# Designing a minibinder against a DUF3368 domain-containing protein

The target is a DUF3368 domain-containing protein from an Acidobacteriota bacterium.

Target sequence: MKVVIADASCLISLANINETELLRKLYPQVFVTPEVALEVGDSLPKWVNQRVSSNHSLIDQLTETLEIGEATSIALALELDDCLLIIDEKKGRRTAKQLGIEITGTFGIVMQGIDNDLLSDPSNVVARLERAGFRISDMLKAQMQSKIH

Starting binder: MLSPEERRAREFRDILRELIRAINSGHSEAVQRRVAEYGPRLRELSEGNALRLLVVNLLLDDYAARIEAARRRQ

In silico complex, binder last:
Amino acid sequence: MKVVIADASCLISLANINETELLRKLYPQVFVTPEVALEVGDSLPKWVNQRVSSNHSLIDQLTETLEIGEATSIALALELDDCLLIIDEKKGRRTAKQLGIEITGTFGIVMQGIDNDLLSDPSNVVARLERAGFRISDMLKAQMQSKIH
Amino acid sequence: MLSPEERRAREFRDILRELIRAINSGHSEAVQRRVAEYGPRLRELSEGNALRLLVVNLLLDDYAARIEAARRRQ
């Protein structure tokens, strides 16, 4: 994977657990659409690149069922080579999968950070995610904690 | 690795990307060639999948509108 398209929930969640730099450590370029950048607001890291999708008809159609940030991110993903879409919302994930877009979520990003020893503070990362509002299955907790010494 | 369904989805995405690039190039011959080359397979991969069919139809309708507008300016 060369580049990633980030969603607002992932960027906000990583900031809330003090792991904002994790995406920069994992991927050569991190993109957001202007709509996602607006959602993140002042918390948007300066190293995140903004990229516009040109497929306005598709975006308009997708917003009938998805939030604008998700719709623009999916449309952008269809235009890029070798990209990974970070998306947590269930309908958006299903839509992206049906279109053949490779996806991950905030948990997948954190897991990659753990696997590569890239977290700034790996201690209690599962607890910090839960305090930030993530619901983590017992299976995922066990998986995450088994990889942390 | 990938399930059969995941491989078919990935193939759909790859073909769609090639078509989007041809459309964005502005060269109608490139688009016509891609439609002829991939159209039957794209339709097969979209069969029974309303979302994929919608996306393909939106893309082709947008392209057809662009060609008609360009013809009228000439």

Every structure and binding outcome here comes from computation, and none from experiment.

## Helix 1 and the loop before helix 3

The first candidate changes the binder's Arg10 to Lys, Phe12 to Tyr, Arg13 to Asp and Leu59 to Arg. Predicted affinity falls sharply, and no reliable bound arrangement emerges. In the starting binder, Phe12 rests on target Leu99, while Arg13 hydrogen-bonds to the backbone of target Ala77 and Leu80. A short, negative Asp probably suits that site poorly, although the substitutions cannot be judged separately.

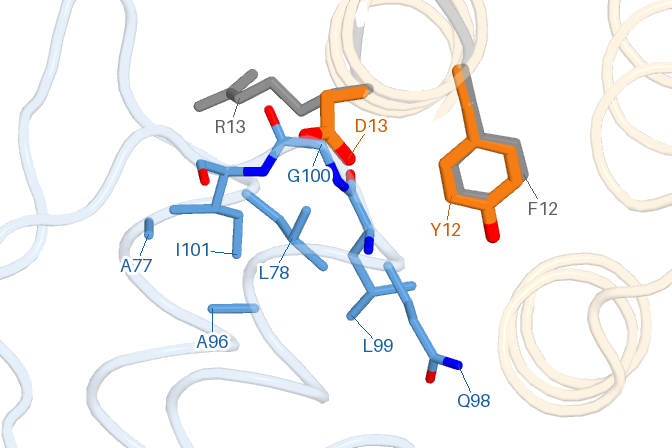
Arg13 to Asp and Phe12 to Tyr, laid onto the earlier pose near target Ala77, Leu78 and Leu99, with old side chains gray, new ones orange and target residues blue. Dashes in these pictures mark polar contacts in a single prediction; a bond that most other predictions lack is treated as absent in the text.

Predicted binding after changing the binder's Asn49 to Thr is about the same. This loop residue only grazes target Gln98, and Thr makes no lasting contact, so little seems to be at stake.

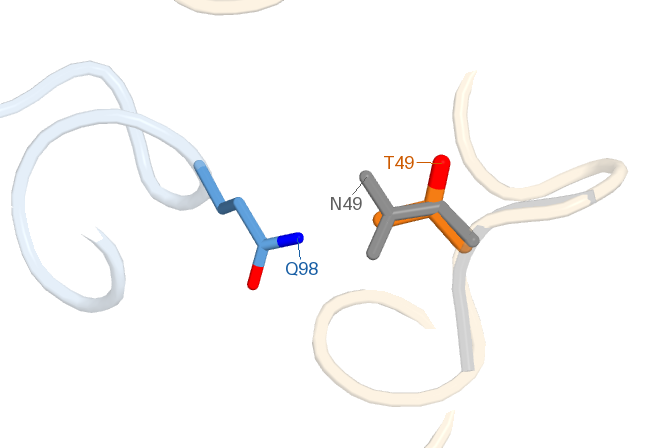
Asn49 to Thr beside target Gln98.

For this binder, Arg10 to Lys alone is predicted to be roughly neutral. Arg brushes target Gly100 and Glu102, and Lys only Gly100. Binder Arg13 also loses touch with target Leu99, and the salt bridge from binder Arg17 to target Asp81 disappears, at no evident cost. The starting binder remains the current lead.

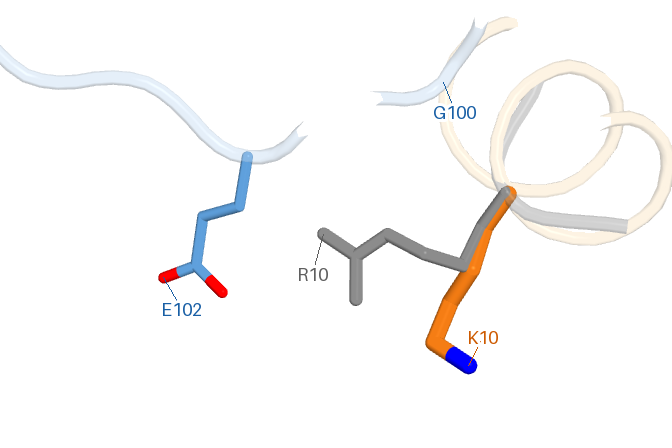
Arg10 to Lys near target Gly100 and Glu102.

Adding Arg17 to Thr to the binder should, by prediction, make binding tighter. Thr gives up the salt bridge to target Asp81, but hydrogen-bonds to the backbone of target Leu78 and sits against Leu78 and Glu79. A short side chain making a close hydrogen bond may be worth more than a flexible, solvent-exposed charge pair. This candidate becomes the current lead.

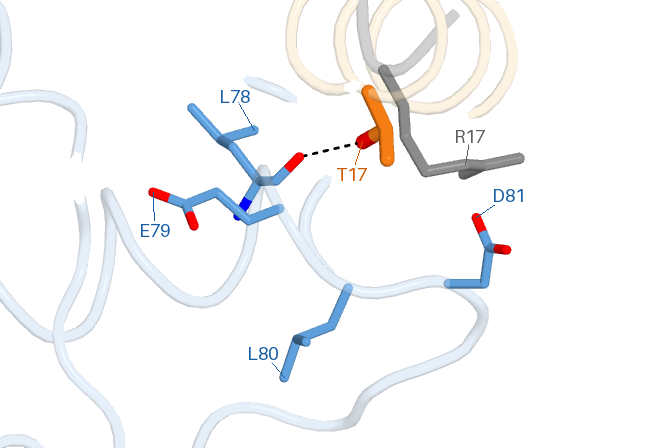
Arg17 to Thr beside target Leu78, Glu79, Leu80 and Asp81.

The modelled interface after changing the binder's Ile20 to Glu is plausibly less stable. Ile covers target Leu78, whereas Glu hardly reaches it, and binder Leu16 and Thr17 lose their hold on that leucine too. A charge seems to disrupt this nonpolar patch, and Ile20 stays.

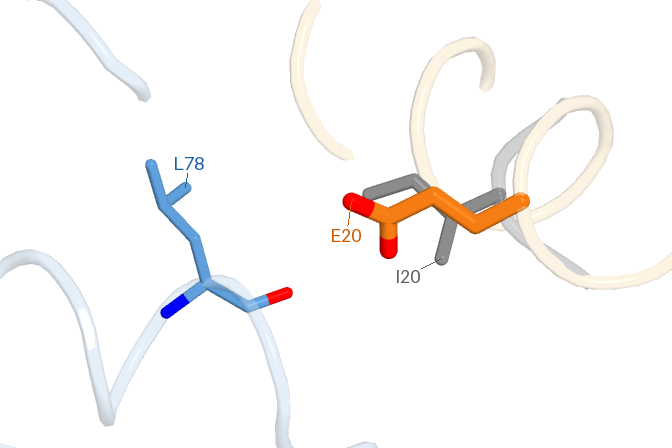
Ile20 to Glu near target Leu78, with the old binder laid onto the new pose.

## Helix 3 and position 13

The next candidate changes Leu51 to Thr, Leu58 to Asp and Asp62 to Thr, all on the binder's helix 3. Predicted affinity is down. Thr51 hydrogen-bonds to target Gln98 but loses Leu's contact with target Thr95. Asp58 adds hydrogen bonds to target Ser57 and the backbone of target Leu58, while Thr62 loses the bond to Ser57. The new polar contacts apparently fail to repay what is lost.

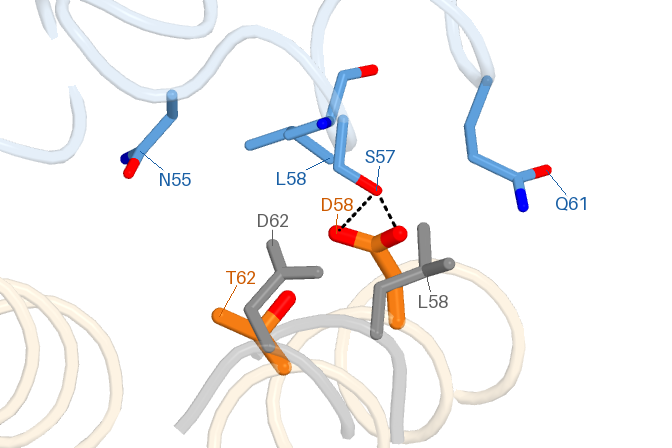
Leu58 to Asp and Asp62 to Thr facing target Ser57, Leu58 and Gln61.

Binding after changing the binder's Ala9 to His, Arg13 to Leu and Leu58 to Thr is computed to be far weaker. His9 stays peripheral, and Thr58 trades target Leu58 for Ser57. Leu13 touches only target Ile101 and has no side-chain donor for the backbone of target Ala77 and Leu80, making it the likeliest cause.

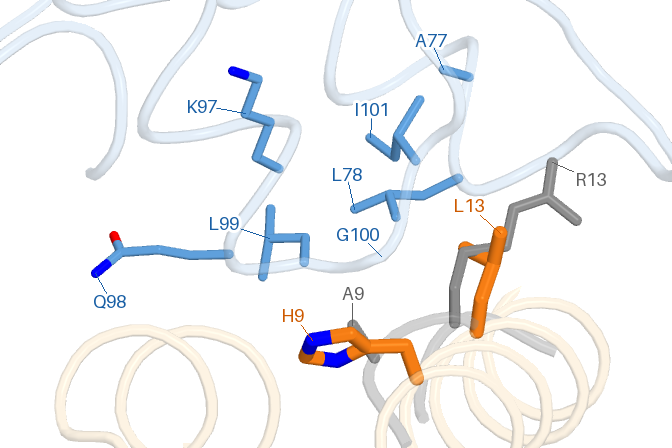
Arg13 to Leu and Ala9 to His near target Ala77, Leu78, Gly100 and Ile101.

For this binder, combining Arg13 to Lys, Leu54 to Met and Leu58 to Asp is predicted to help binding. Lys13 keeps the backbone hydrogen bonds to target Ala77 and Leu80. Met54 reaches target Leu58 as well as Gln61, and Asp58 hydrogen-bonds to target Ser57 and Gln61, although binder Asp62 loses its bond to Ser57. Asp58 also appeared in a weaker candidate, so context probably matters. All three substitutions enter the current lead, with no way to divide the credit.

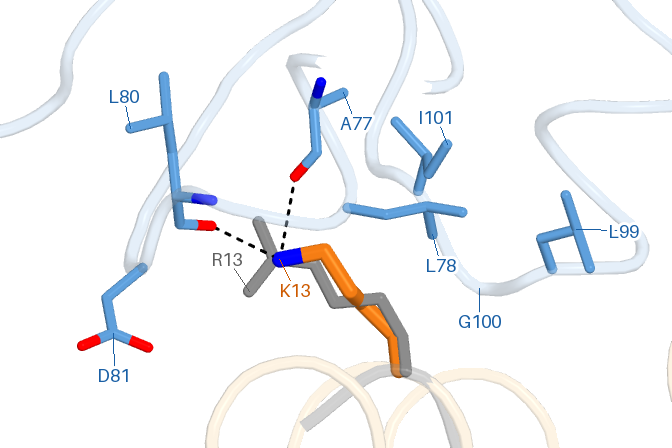
Arg13 to Lys among target Ala77, Leu78, Leu80 and Gly100.

Adding Leu16 to Val, His27 to Phe, Asn57 to Lys and Asp58 to Thr to the binder is expected to tighten binding. Val16 still meets target Leu78, and neither Phe27 nor Lys57 settles against the target. Thr58 loses Asp's hydrogen bonds but stays against target Ser57 and Leu58. Binder Val55 regains target Leu58, while binder Thr17 loses some packing. These contacts do not clearly explain the gain. All four substitutions carry forward in the current lead.

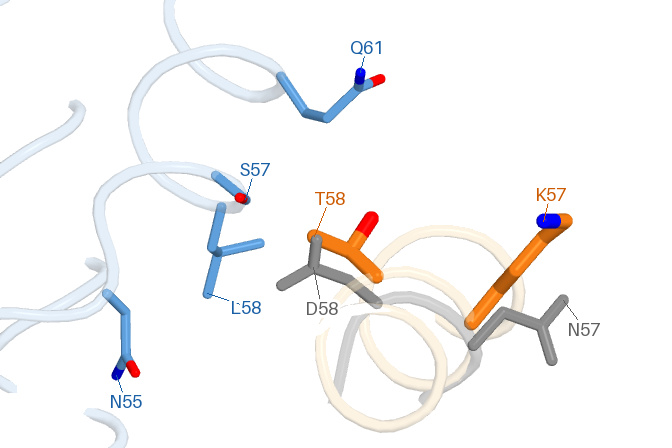
Asp58 to Thr and Asn57 to Lys near target Asn55, Ser57, Leu58 and Gln61.

## The rim and centre of the interface

With the binder's Ala9 to Lys, Arg10 to Trp, Arg21 to Leu and Leu59 to Gly, the modelled interface is plausibly much less stable. Lys9 leans on target Gln98, and Trp10 and Gly59 make only glancing contacts. Leu21 cannot keep Arg's salt bridge to target Asp81. That loss may matter, as may the tendency of Gly to loosen a helix.

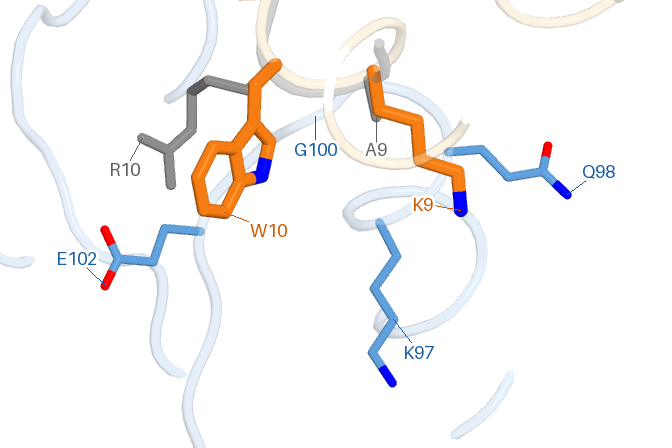
Ala9 to Lys and Arg10 to Trp near target Lys97, Gln98, Gly100 and Glu102.

Another candidate changes the binder's Phe12 to Val, Lys13 to Trp, Thr58 to Val and Leu59 to Tyr. Predicted affinity drops steeply, and the binder finds no dependable placement. Val may be too short to replace Phe against target Leu99, and bulky Trp is unlikely to reproduce the backbone bonds of Lys13.

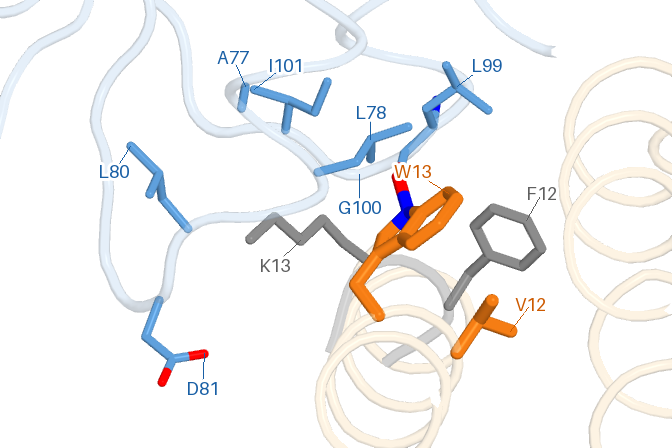
Lys13 to Trp and Phe12 to Val by target Ala77, Leu78, Leu80 and Leu99.

Predicted binding after changing the binder's Ala9 to His, Arg10 to Gln and Lys13 to Asn is far weaker. Positions 9 and 10 have little contact before or after. Asn13 hydrogen-bonds to the backbone of target Leu99 instead of Ala77 and Leu80, suggesting that this site needs length, and perhaps positive charge, as well as a donor.

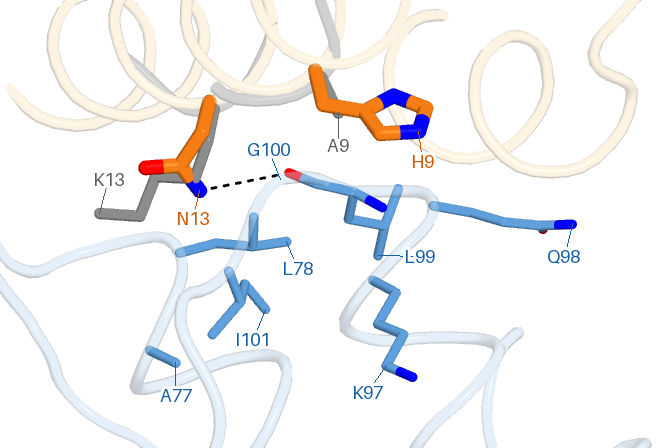
Lys13 to Asn and Ala9 to His near target Ala77, Leu78, Leu99 and Gly100.

For this binder, Asp62 to Asn is essentially neutral in predicted binding. Asp hydrogen-bonds to target Ser57 and Asn merely skims it, so that bond appears dispensable. The current lead keeps Asp.

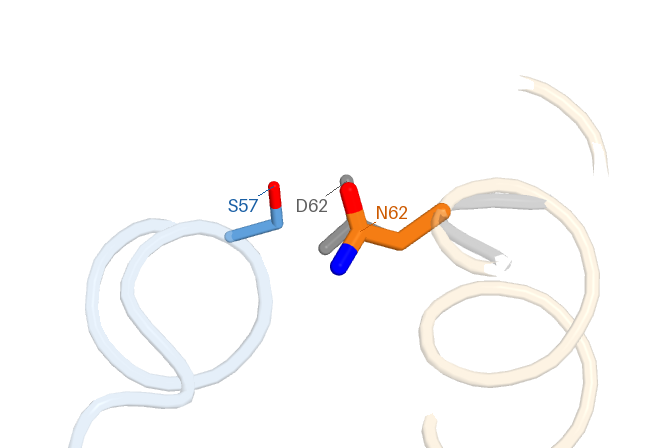
Asp62 to Asn beside target Ser57.

Adding Phe12 to Met, Lys13 to Arg, Leu51 to Val and Val55 to Thr to the binder is expected to weaken binding greatly. The binder moves to a different site, where Met12 meets target Leu38 and Arg13 forms a salt bridge with target Glu67. Arg13 served earlier leads, so suspicion falls on positions 12, 51 and 55. All three previously pressed on target Leu99, and each becomes smaller or more polar.

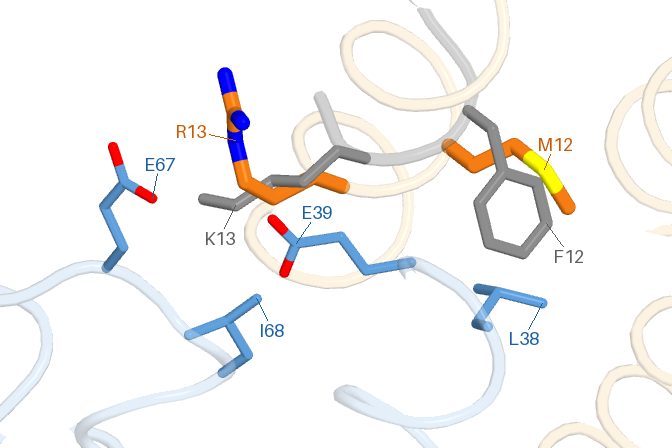
Lys13 to Arg and Phe12 to Met near target Leu38, Glu39, Glu67 and Ile68, with the old binder laid onto the new pose.

The modelled interface after changing the binder's Arg10 to His is plausibly as stable as before. His only brushes target Gly100, and binder Lys13 slips off target Leu99. Position 10 again looks tolerant, and the current lead is unchanged.

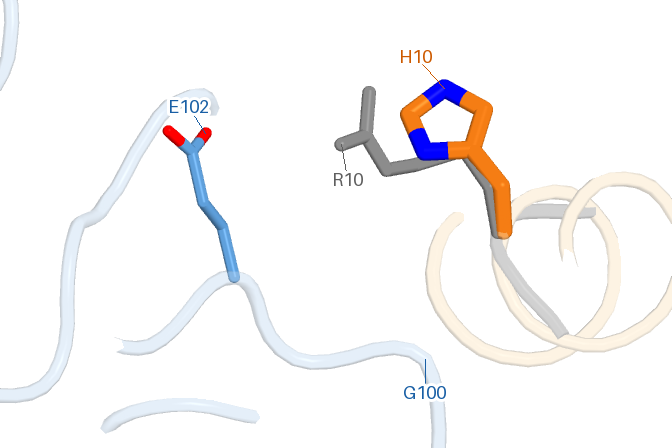
Arg10 to His near target Gly100 and Glu102.

## The face of helix 3

The next candidate changes the binder's Val55 to Ile, and predicted affinity is about flat. Ile keeps target Leu58 and Leu99 and also reaches Leu78, but binder Met54 loses target Leu58. The gain and loss may cancel, and Val55 stays.

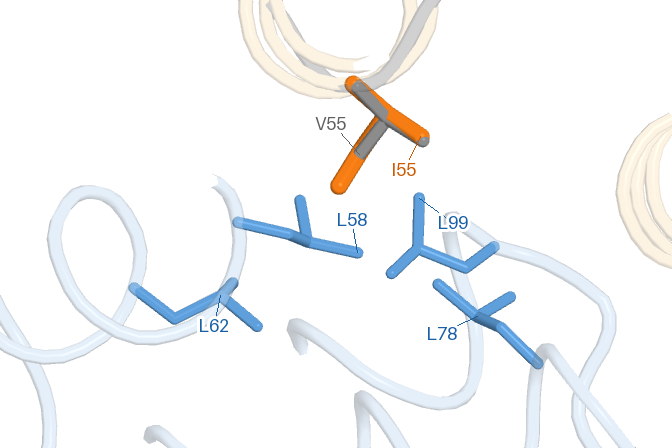
Val55 to Ile among target Leu58, Leu62, Leu78 and Leu99.

Binding after changing the binder's Ala9 to Val, Phe12 to Leu, Leu51 to Gln and Met54 to Val is computed to be weaker. Leu12 scarcely meets target Leu99, Gln51 keeps only target Thr95, and Val54 loses target Leu58. New contacts, including Val9 against target Gly100, apparently cannot offset the thinner cover over these leucines.

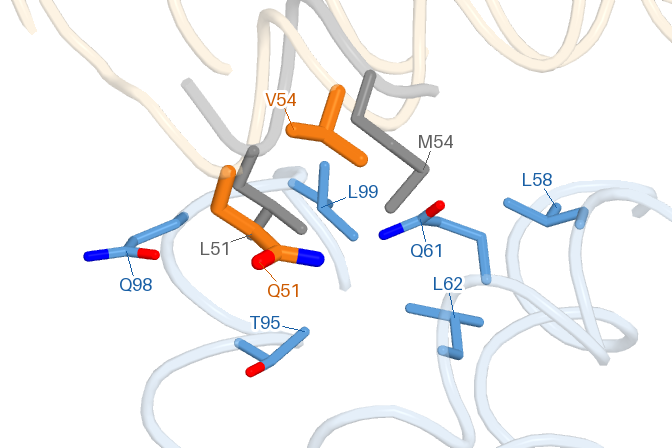
Leu51 to Gln and Met54 to Val near target Leu58, Gln61, Thr95 and Leu99.

For this binder, combining Arg10 to His, Thr58 to Asn and Leu59 to Lys is predicted to hinder binding. His10 was neutral alone, which points toward the other two. Asn58 gains hydrogen bonds to target Asn55 and Ser57, while Lys59, like Leu, only grazes Asn55. Meanwhile binder Val16 loses target Leu78 and binder Val55 loses target Leu58, which may outweigh the added bonds.

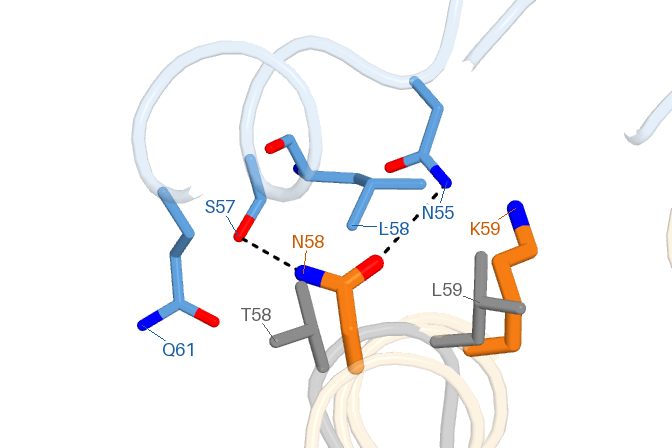
Thr58 to Asn and Leu59 to Lys facing target Asn55, Ser57, Leu58 and Gln61.

Adding Met54 to Arg to the binder should make little difference to predicted binding. Arg keeps target Gln61 and exchanges packing on target Leu58 for a salt bridge with target Glu64, while binder Thr58 gains a hydrogen bond to Gln61. The trade looks even, so Met54 stays.

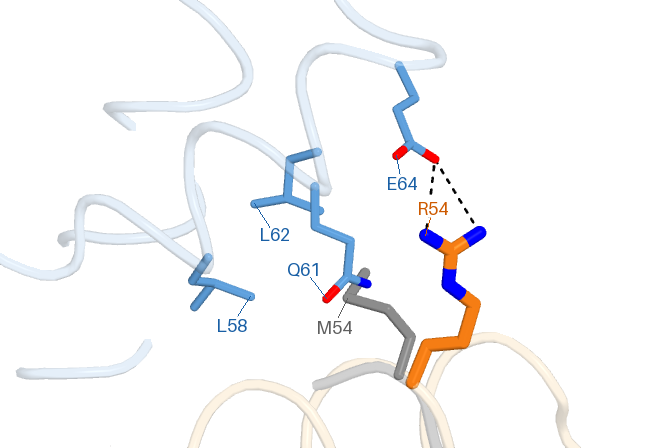
Met54 to Arg near target Leu58, Gln61, Leu62 and Glu64.

## The whole interface

The best design overall carries Lys13, Val16, Thr17, Phe27, Met54, Lys57 and Thr58. It is predicted to bind far better than the starting binder, with a confidently modelled interface.

Final binder: MLSPEERRAREFKDIVTELIRAINSGFSEAVQRRVAEYGPRLRELSEGNALRLMVVKTLLDDYAARIEAARRRQ

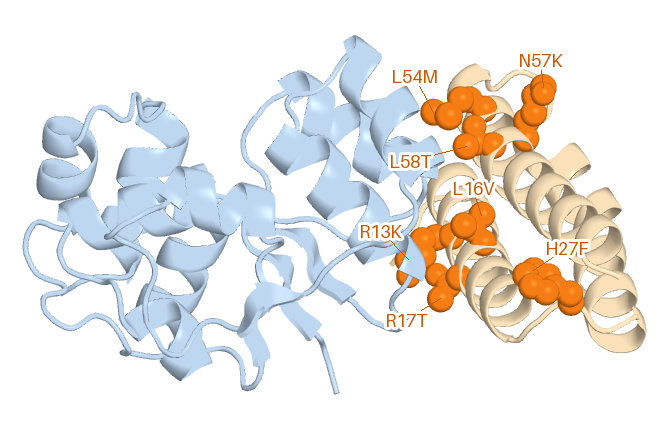
The final complex, with the target pale blue, the binder pale orange and side chains that differ from the start as orange spheres.

The predictions favor nonpolar cover for three target leucines: binder Phe12, Leu51 and Val55 on Leu99, binder Val16 and Ile20 on Leu78, and binder Met54, Val55 and Thr58 on Leu58. They also favor a long, positive donor, Lys or Arg, at binder position 13 for the backbone of target Ala77 and Leu80, and Thr at 17 for the backbone of target Leu78. Binder Arg21 pairs with target Asp81 and binder Arg52 bonds to the backbone of target Gln98, though neither is tested alone. Binder positions 10, 49, 54 and 62 tolerate the single substitutions tried, and position 55 accepts Ile.

The predictions argue against Glu at binder position 20. Less directly, because these changes come in groups, they argue against short or nonpolar residues at 13, against shrinking the side chains around target Leu99 or making them polar, and against giving up nonpolar packing for extra hydrogen bonds at the rim.